# Side-chain changes in a minibinder against a TIGR02436 family protein

Our target was a bacterial TIGR02436 family protein.

Target sequence: MNNEKRGILLDKSYAFAVRIAKLAKFLRENNEYVLNRQLLRSGTSIGALIREAEYAQSLSDFISKLSIALKEANETNYWISLLYDTDYLDKKMKDSFEKDCNEIIAILITSIKTSKTKVKGKAS

Starting binder sequence: MSLEERILAIFDKYEGEIDDKTNKIFDKILEKQLKKLNPDTPGTEQISTLEDILDDIEEKVPNESKGVNKVADDLIDLLVKVIKEH

A model of the two together, with the target as the first chain:
């Protein structure tokens, strides 16, 4: 993964965590406490794992960390969809959060694939 | 300031706005959760401890008073800061 793509992933995932935290406060103001808890945990874990991957002990550990971040990102999209389907989010908010989350997902997928190619090349 | 001190400061800040029964619940939550924290605690464990505190508040505190909401909001802000520092 090149330095520019790494910086973008770090920046986008932190910006997303900030947006998720603000959404969590908004949901509490609207008396939503159950799905909110799930959303906050998954949505902020993405950035935490990406930052942890910067200190990975091996390329394999790096792939593992990003793969878990990808799982958390997909889970976050699930909670966003459920909050929309239960009328706690309007369409504009749902689309905005999904757009940001999907951008992170795309970078994660590319970074994992590139890193797996390096592992396969090394083993050959 | 240690993460433990930062967490305690949040609860102390709003103690007078929260009833005694709820503050006793908070004391039990903090007693349980702050044992996980020491100078060597990894950042991911610091983050999960904050999330566990928020989960315990939502599960164990029956009343959504303004004081409880202020504690939760400040803990969410701290979580974001800890993530950035990690």
């Amino acid at each position: 993964m090149n330095n520019e793509k790494r910086g973008i992933l770090l920046d986008k995932s932190y910006a997303f965590a900030v947006r998720i935290a603000k959404l969590a406060k908004f949901l509490r103001e609207n008396n939503e406490y159950v799905l909110n808890r799930q959303l906050l945990r998954s949505g902020t874990s993405i950035g935490a794992l990406i930052r942890e991957a910067e200190y990975a002990q091996s390329l394999s550990d790096f792939i593992s960390k990003l793969s878990i971040a990808l799982k958390e990102a997909n889970e976050t999209n699930y909670w966003i969809s459920l909050l929309y389907d239960t009328d706690y989010l309007d369409k504009k908010m749902k689309d905005s959060f999904e757009k940001d989350c999907n951008e992170i997902i795309a970078i994660l997928i590319t970074s994992i694939k590139t890193s797996k190619t390096k592992v396969k090349g090394k083993a050959s | 300031m240690s993460l433990e001190e930062r967490i305690l400061a949040i609860f102390d800040k709003y103690e007078g706005e929260i009833d005694d029964k709820t503050n006793k619940i908070f004391d039990k939550i903090l007693e349980k959760q702050l044992k996980k924290l020491n100078p060597d605690t990894p950042g991911t464990e610091q983050i999960s401890t904050l999330e566990d505190i928020l989960d315990d508040i939502e599960e164990k505190v029956p009343n959504e008073s303004k004081g409880v909401n202020k504690v939760a909001d400040d803990l969410i802000d701290l979580l974001v800061k800890v993530i950035k520092e990690h």

Every structure and every change in binding that follows was computed, and none was measured in the lab.

## Glutamate in place of Asp55

We began on the binder's third helix, with glutamate in place of Asp55. The aspartate lay against target Arg37 and formed salt bridges with both Arg37 and Arg41.

This variant was expected to be a weaker binder, so the starting design remained the incumbent, our best so far. The glutamate still touched Arg37 but made neither bridge, and binder Asp52 lost its own bridge to target Arg41. In this setting, the extra methylene probably misplaced the charge.

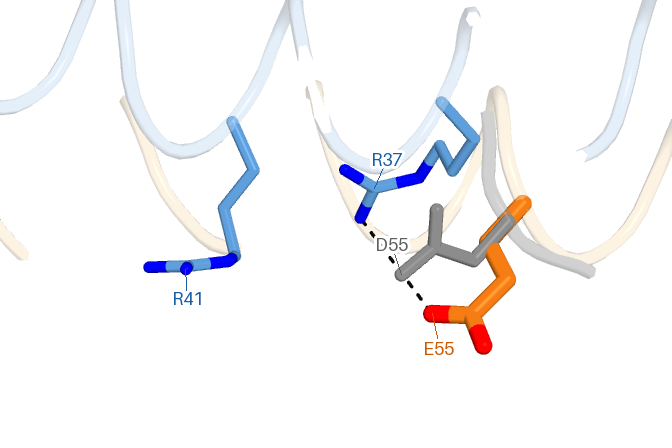
Glutamate (orange) in place of binder Asp55 (gray), with target Arg37 and Arg41 in blue. Dashes in these pictures mark polar contacts in a single prediction; some don't hold up in repeat predictions, and the text doesn't count them.

## Leucine in place of Gly43

Next came leucine in place of Gly43, on the same helix. The glycine had no lasting contact with the target.

The change was predicted to be beneficial, and we carried it forward. Leucine rested on target Ala48 and Glu52, with a backbone hydrogen bond to the latter. Its binder neighbor Thr44 gained contacts with target Ala48, Leu49 and Glu52, although the fourth helix gave up some packing. A nonpolar side chain here probably covered surface that glycine had left bare.

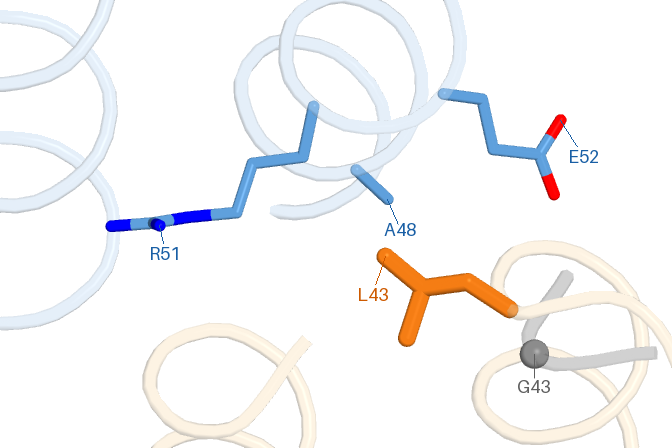
Leucine in place of binder Gly43, beside target Ala48, Arg51 and Glu52.

## Tryptophan in place of Val80

On the binder's fourth helix, we put tryptophan in place of Val80, which sat against target Tyr14.

This was expected to reduce affinity, and valine stayed. The tryptophan reached target Val18 as well as Tyr14, but packing shifted elsewhere: some contacts formed, while binder Ala72 left target Arg28 and binder Leu79 left target Thr44. The big ring may have nudged the helix out of its preferred seat.

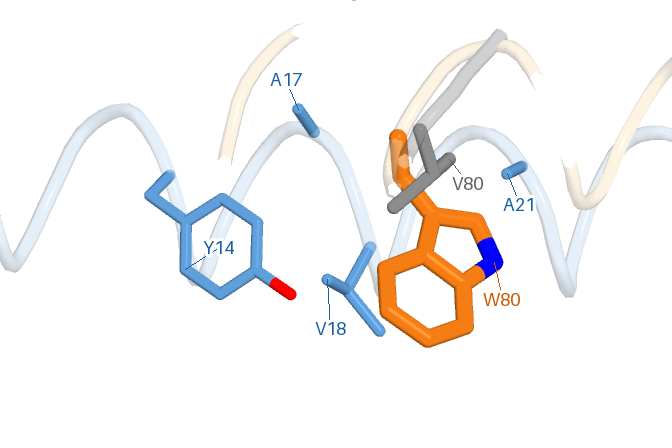
Tryptophan in place of binder Val80, with target Tyr14, Ala17, Val18 and Ala21.

## Glutamine in place of Leu43

Back on the third helix, we tried glutamine in place of Leu43, the residue covering target Ala48 and Glu52.

The variant was expected to be a much weaker binder than the incumbent. Glutamine only grazed Glu52, and binder Thr44 came away from target Ala48 and Leu49. The two side chains are similar in size, which suggested that leucine's nonpolar character mattered.

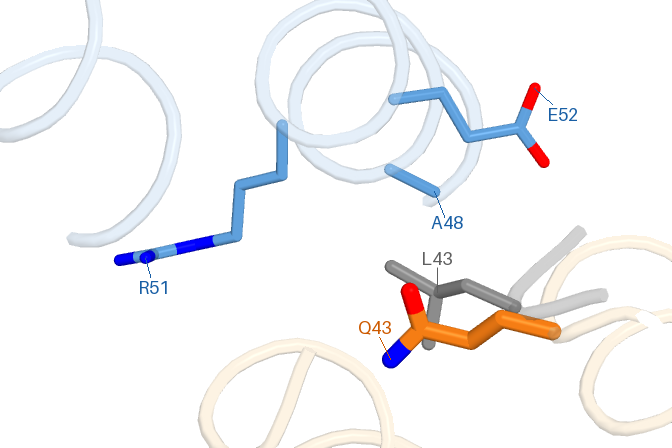
Glutamine in place of binder Leu43, near target Ala48, Arg51 and Glu52.

## Tryptophan in place of Glu51

Midway along the third helix, we placed tryptophan in place of Glu51. The glutamate lay along target Arg41 in a salt bridge, hydrogen-bonded to target Thr44, and made a backbone hydrogen bond with target Arg37.

The change was predicted to be highly damaging. Tryptophan touched target Leu40, Arg41 and Ser45 and kept a hydrogen bond to target Thr44, but the salt bridge was gone. The ring was probably too bulky for this spot, however much surface it reached.

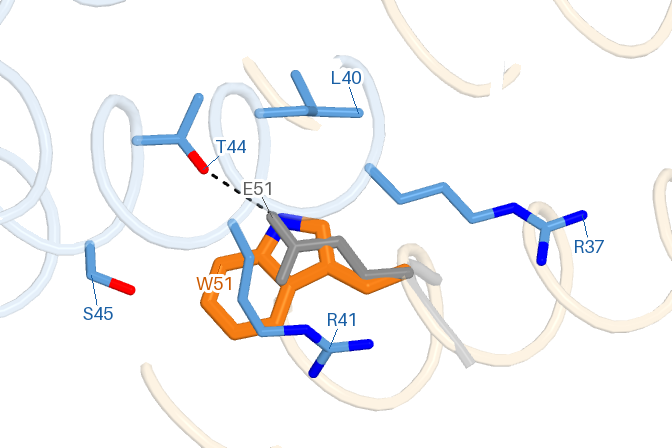
Tryptophan in place of binder Glu51, among target Leu40, Arg41, Thr44 and Ser45.

## Tyrosine in place of Ile83

Near the end of the fourth helix came tyrosine in place of Ile83. In the incumbent, this isoleucine touched target Tyr14 and had a backbone hydrogen bond with target Arg51.

Tyrosine was expected to reduce affinity sharply. Yet it contacted target Tyr14, Ala17, Thr44, Gly47 and Ala48, and hydrogen-bonded to the target backbone at Thr44 and Ala48. The bond to Arg51 disappeared, as did binder His86's contact with that arginine. Making room for the ring may have displaced the binder's tail.

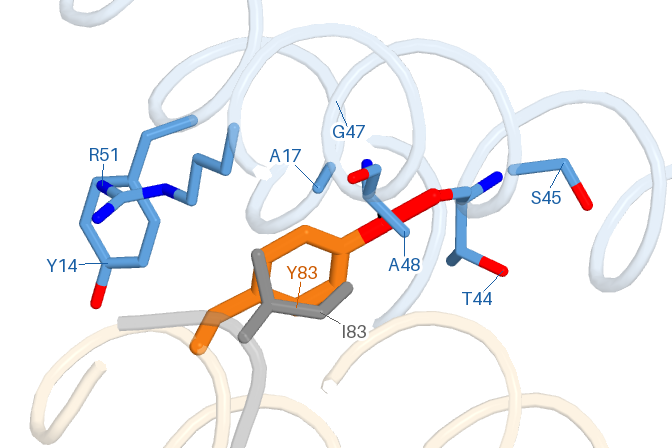
Tyrosine in place of binder Ile83, with target Tyr14, Ala17, Thr44, Gly47, Ala48 and Arg51.

## Aspartate in place of His86

In the tail itself, we tried aspartate in place of His86, which leaned on target Arg51 and Tyr55.

This was predicted to be deleterious. Aspartate made only glancing contact with either residue. You might think an acid would suit a nearby arginine, but the histidine's broad ring apparently offered more than a short, charged side chain could.

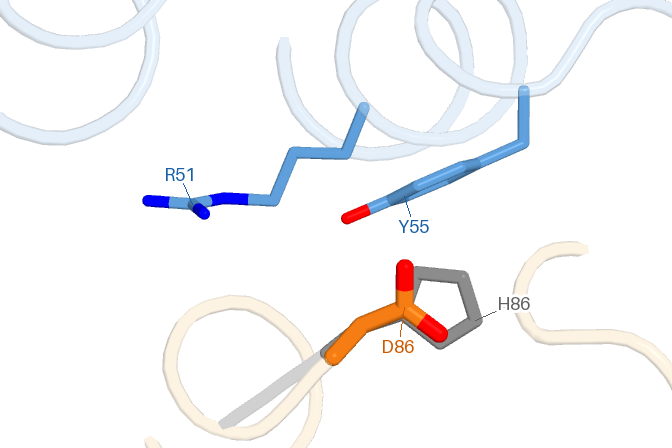
Aspartate in place of binder His86, next to target Arg51 and Tyr55.

## Leucine in place of Glu51

Then we put leucine in place of Glu51. Recall that this glutamate paired with target Arg41 and had hydrogen bonds with target Thr44 and Arg37.

The change was predicted to be neutral, and the incumbent stood. Leucine gave up those polar interactions and settled against target Leu40 and Arg41, while binder Leu79 also reached Leu40. Nonpolar packing of moderate bulk seemed to make up for the loss, so the salt bridge was probably replaceable.

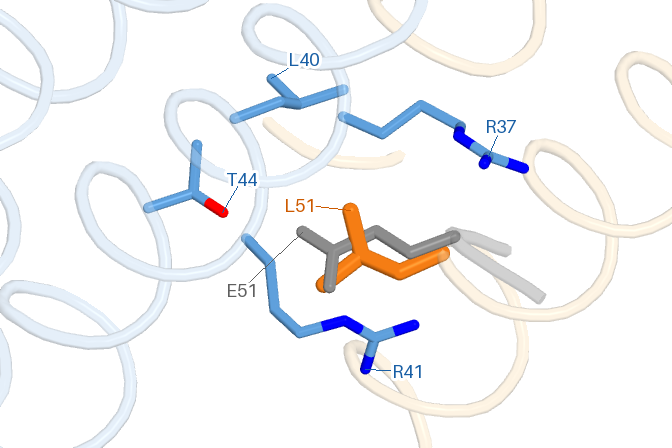
Leucine in place of binder Glu51, with target Arg37, Leu40, Arg41 and Thr44.

## Valine in place of Lys84

The next variant had valine in place of Lys84, a fourth-helix residue lying against target Tyr14.

It was expected to be a weaker binder. Valine still touched Tyr14, and the only loss was a distant one, between binder Leu54 and target Arg37, so the contacts did not really explain the result. Valine's poorer fit to helical geometry was one possibility.

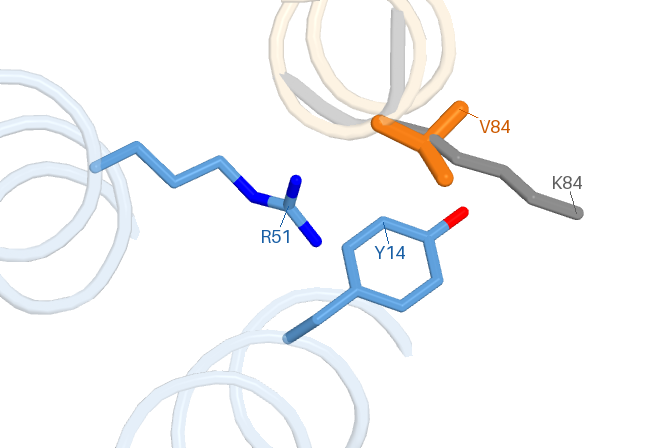
Valine in place of binder Lys84, with target Tyr14 and Arg51.

## Lysine in place of Glu51

What about lysine in place of Glu51, the acid that paired with target Arg41 and hydrogen-bonded to target Thr44?

Reversing the charge was predicted to be strongly deleterious. Lysine lay against Arg41 and found a hydrogen bond to target Ser45, but kept none of the glutamate's polar interactions. Since uncharged leucine had been tolerated, the likely trouble was a positive charge right beside an arginine.

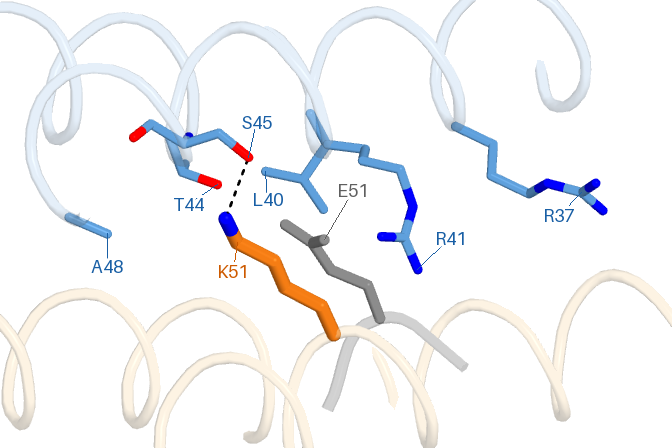
Lysine in place of binder Glu51, near target Arg37, Arg41, Thr44 and Ser45.

## Tyrosine in place of Leu43

We then tried tyrosine in place of Leu43. The leucine rested on target Ala48 and Glu52 and had a backbone hydrogen bond with Glu52.

This was expected to reduce affinity, though less than glutamine had. Tyrosine still covered both residues, but the hydrogen bond went, and binder Thr44 lost its own backbone bond to Glu52 and its packing on target Ala48 and Leu49. The ring probably supplied some useful surface while holding this end of the helix away.

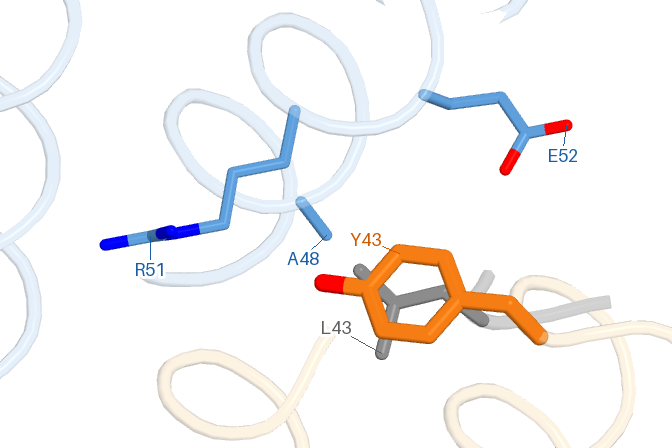
Tyrosine in place of binder Leu43, beside target Ala48, Arg51 and Glu52.

## Glutamine in place of Leu54

Further along the third helix came glutamine in place of Leu54, which touched target Arg37 in the incumbent.

The change was predicted to be damaging. Glutamine left Arg37 and merely brushed target Leu40, with the other contacts unaltered. A polar amide was presumably a poorer match for that leucine and for the arginine's hydrocarbon stem.

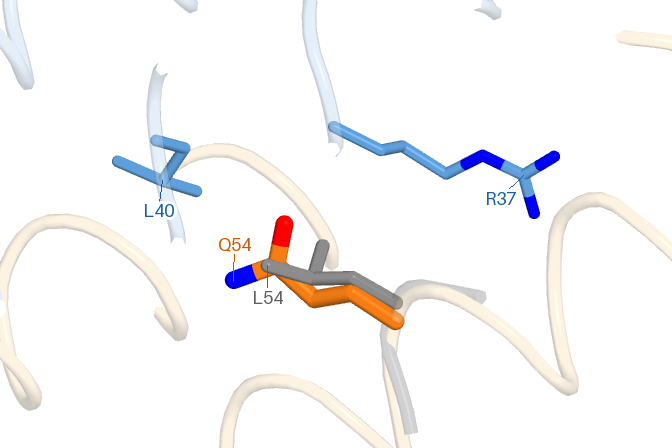
Glutamine in place of binder Leu54, with target Arg37 and Leu40.

## Tyrosine in place of Ile76

In the middle of the fourth helix, we put tyrosine in place of Ile76, which nestled against target Ala21 and Lys25.

The result was expected to be a weaker binder. Tyrosine left Ala21, spread across target Ala24, Lys25, Arg28 and Leu40, and hydrogen-bonded to target Asn36. Far away, binder Leu43 lost its contact with target Ala48 and its bond to target Glu52. The larger residue may have tilted the binder, loosening the other end of the interface.

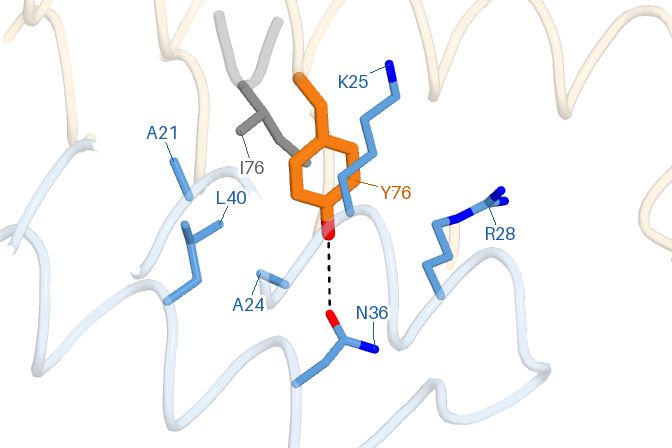
Tyrosine in place of binder Ile76, among target Ala21, Ala24, Lys25, Arg28, Asn36 and Leu40.

## Serine in place of Leu43

Another variant carried serine in place of Leu43, whose partners were target Ala48 and Glu52.

Serine was predicted to be severely damaging. It held no consistent contact with the target, and binder Thr44 lost its backbone hydrogen bond with Glu52. Serine was probably too small and too polar, which fitted the view from glycine, glutamine and tyrosine that this site preferred a medium-sized nonpolar group.

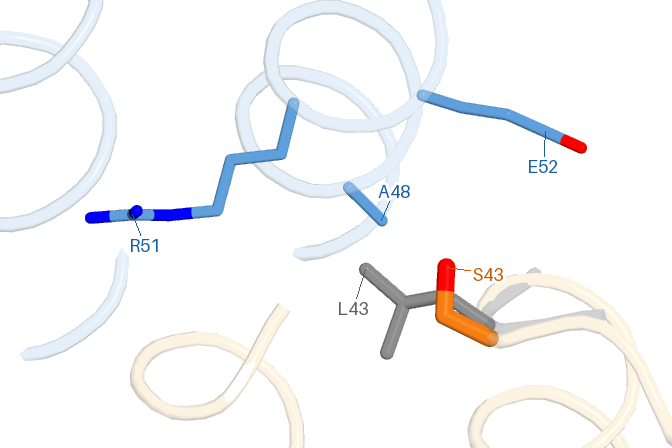
Serine in place of binder Leu43, with target Ala48, Arg51 and Glu52.

## Isoleucine in place of Leu79

On the fourth helix, we tried isoleucine in place of Leu79, which sat against target Thr44.

This change was predicted to be advantageous, and it joined Leu43 in the incumbent. Isoleucine touched the same threonine. Over on the third helix, binder Glu58 gained packing and a salt bridge with target Arg37, while binder Leu54 lost contact with it. Moving the side chain's branch point may have adjusted how the helices sat together, though the local contacts alone gave no explanation.

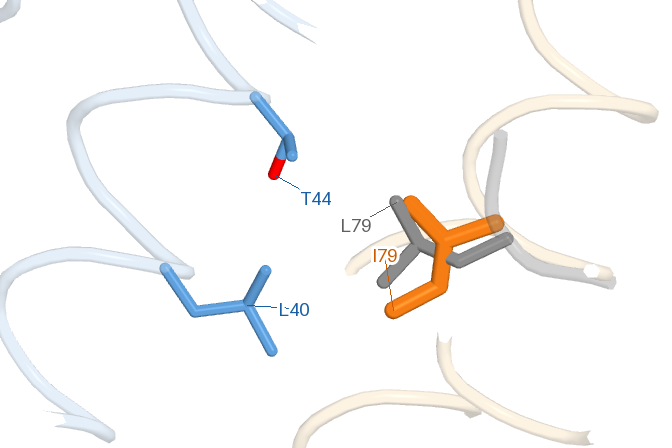
Isoleucine in place of binder Leu79, near target Leu40 and Thr44.

## Glutamate in place of Asp55, alongside Leu43 and Ile79

With Leu43 and Ile79 in the binder, we again put glutamate in place of Asp55. The aspartate now touched target Arg37 but formed a salt bridge only with target Arg41.

Here the change was expected to enhance affinity, and the variant became the incumbent. Glutamate lay against Arg37 and bridged both arginines, although binder Glu58 lost its packing on Arg37. In the starting design, the very same change had broken those bridges. The intervening changes had probably shifted the geometry enough to suit the longer acid.

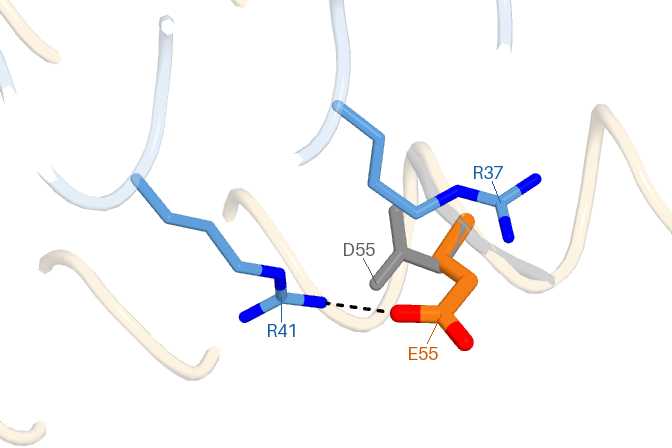
Glutamate in place of binder Asp55, with target Arg37 and Arg41.

## Glutamine in place of Glu51

Next we tried glutamine in place of Glu51. In this incumbent, the glutamate touched target Leu40 and Arg41, with a backbone hydrogen bond to Arg41 and a hydrogen bond to target Thr44.

The amide was predicted to be deleterious. It stayed against Arg41 and hydrogen-bonded to target Arg41, Thr44 and Ser45, but binder Leu43 lost its hold on target Glu52. Perhaps glutamine offered neither glutamate's attraction to a basic patch nor leucine's nonpolar surface.

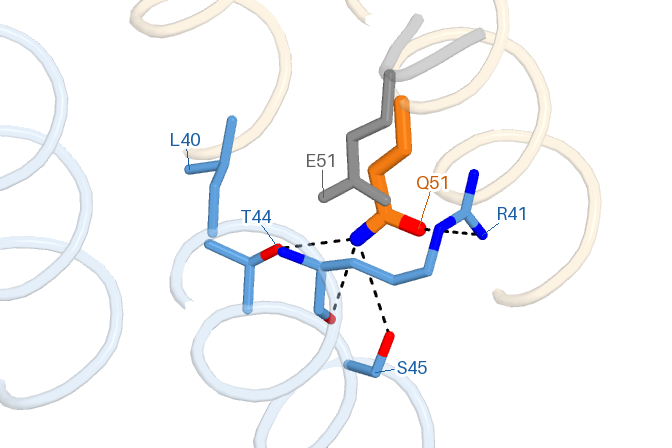
Glutamine in place of binder Glu51, among target Leu40, Arg41, Thr44 and Ser45.

## Aspartate in place of Ile83

We also put aspartate in place of Ile83, which now rested on target Thr44 and kept its backbone hydrogen bond with target Arg51.

This variant was expected to be a far weaker binder. It could not be placed reliably on the target, so we had no new contacts to read. One plausible cause was the cost of burying a charge where a nonpolar side chain had been.

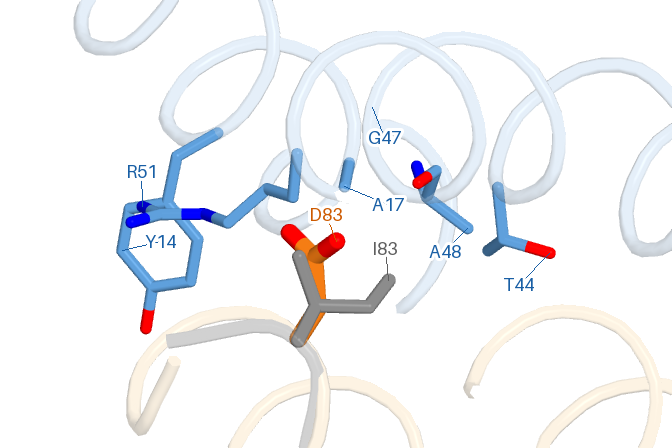
Aspartate in place of binder Ile83, overlaid on the incumbent's pose, with target Tyr14, Ala17, Thr44, Gly47, Ala48 and Arg51.

## The design with Leu43, Glu55 and Ile79

The best design overall carried leucine in place of Gly43, glutamate in place of Asp55 and isoleucine in place of Leu79. It was expected to be a much stronger binder than the starting design, and its interface was predicted with confidence.

Final binder sequence: MSLEERILAIFDKYEGEIDDKTNKIFDKILEKQLKKLNPDTPLTEQISTLEDILEDIEEKVPNESKGVNKVADDLIDLIVKVIKEH

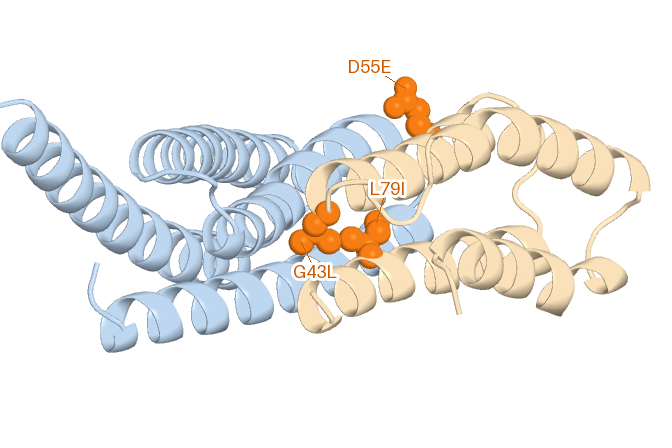
The whole final complex, with the target in pale blue, the binder in pale orange and the side chains that differ from the start as orange spheres.

## What this target wanted from a binder

The binder's third and fourth helices carried most of the interface, and the predictions favored acids facing the target's basic residues. Binder Asp52, Glu55, Glu58 and Glu59 shared target Arg37 and Arg41, binder Glu58 and Glu64 paired with target Arg28, and binder Asp77 met target Lys25. The better length of acid at binder position 55 depended on the rest of the design. Position 51 accepted glutamate or leucine, while glutamine fared worse, and lysine and tryptophan far worse.

Around those charges, the predictions favored aliphatic side chains of moderate size. These were leucine at binder position 43 over target Ala48 and Glu52, isoleucine at 76 against target Ala21 and Lys25, isoleucines at 79 and 83 against target Thr44, and valine at 80 against target Tyr14 and Val18. Binder Leu54, Lys84 and His86 each outranked the one alternative tried.

The choices to avoid, on these predictions, were glutamine or serine at binder position 43, an acid at 83 or 86, a positive charge at 51, and large aromatic rings at 43, 51, 76, 80 and 83. Those rings often touched more of the target, yet every one was expected to reduce affinity.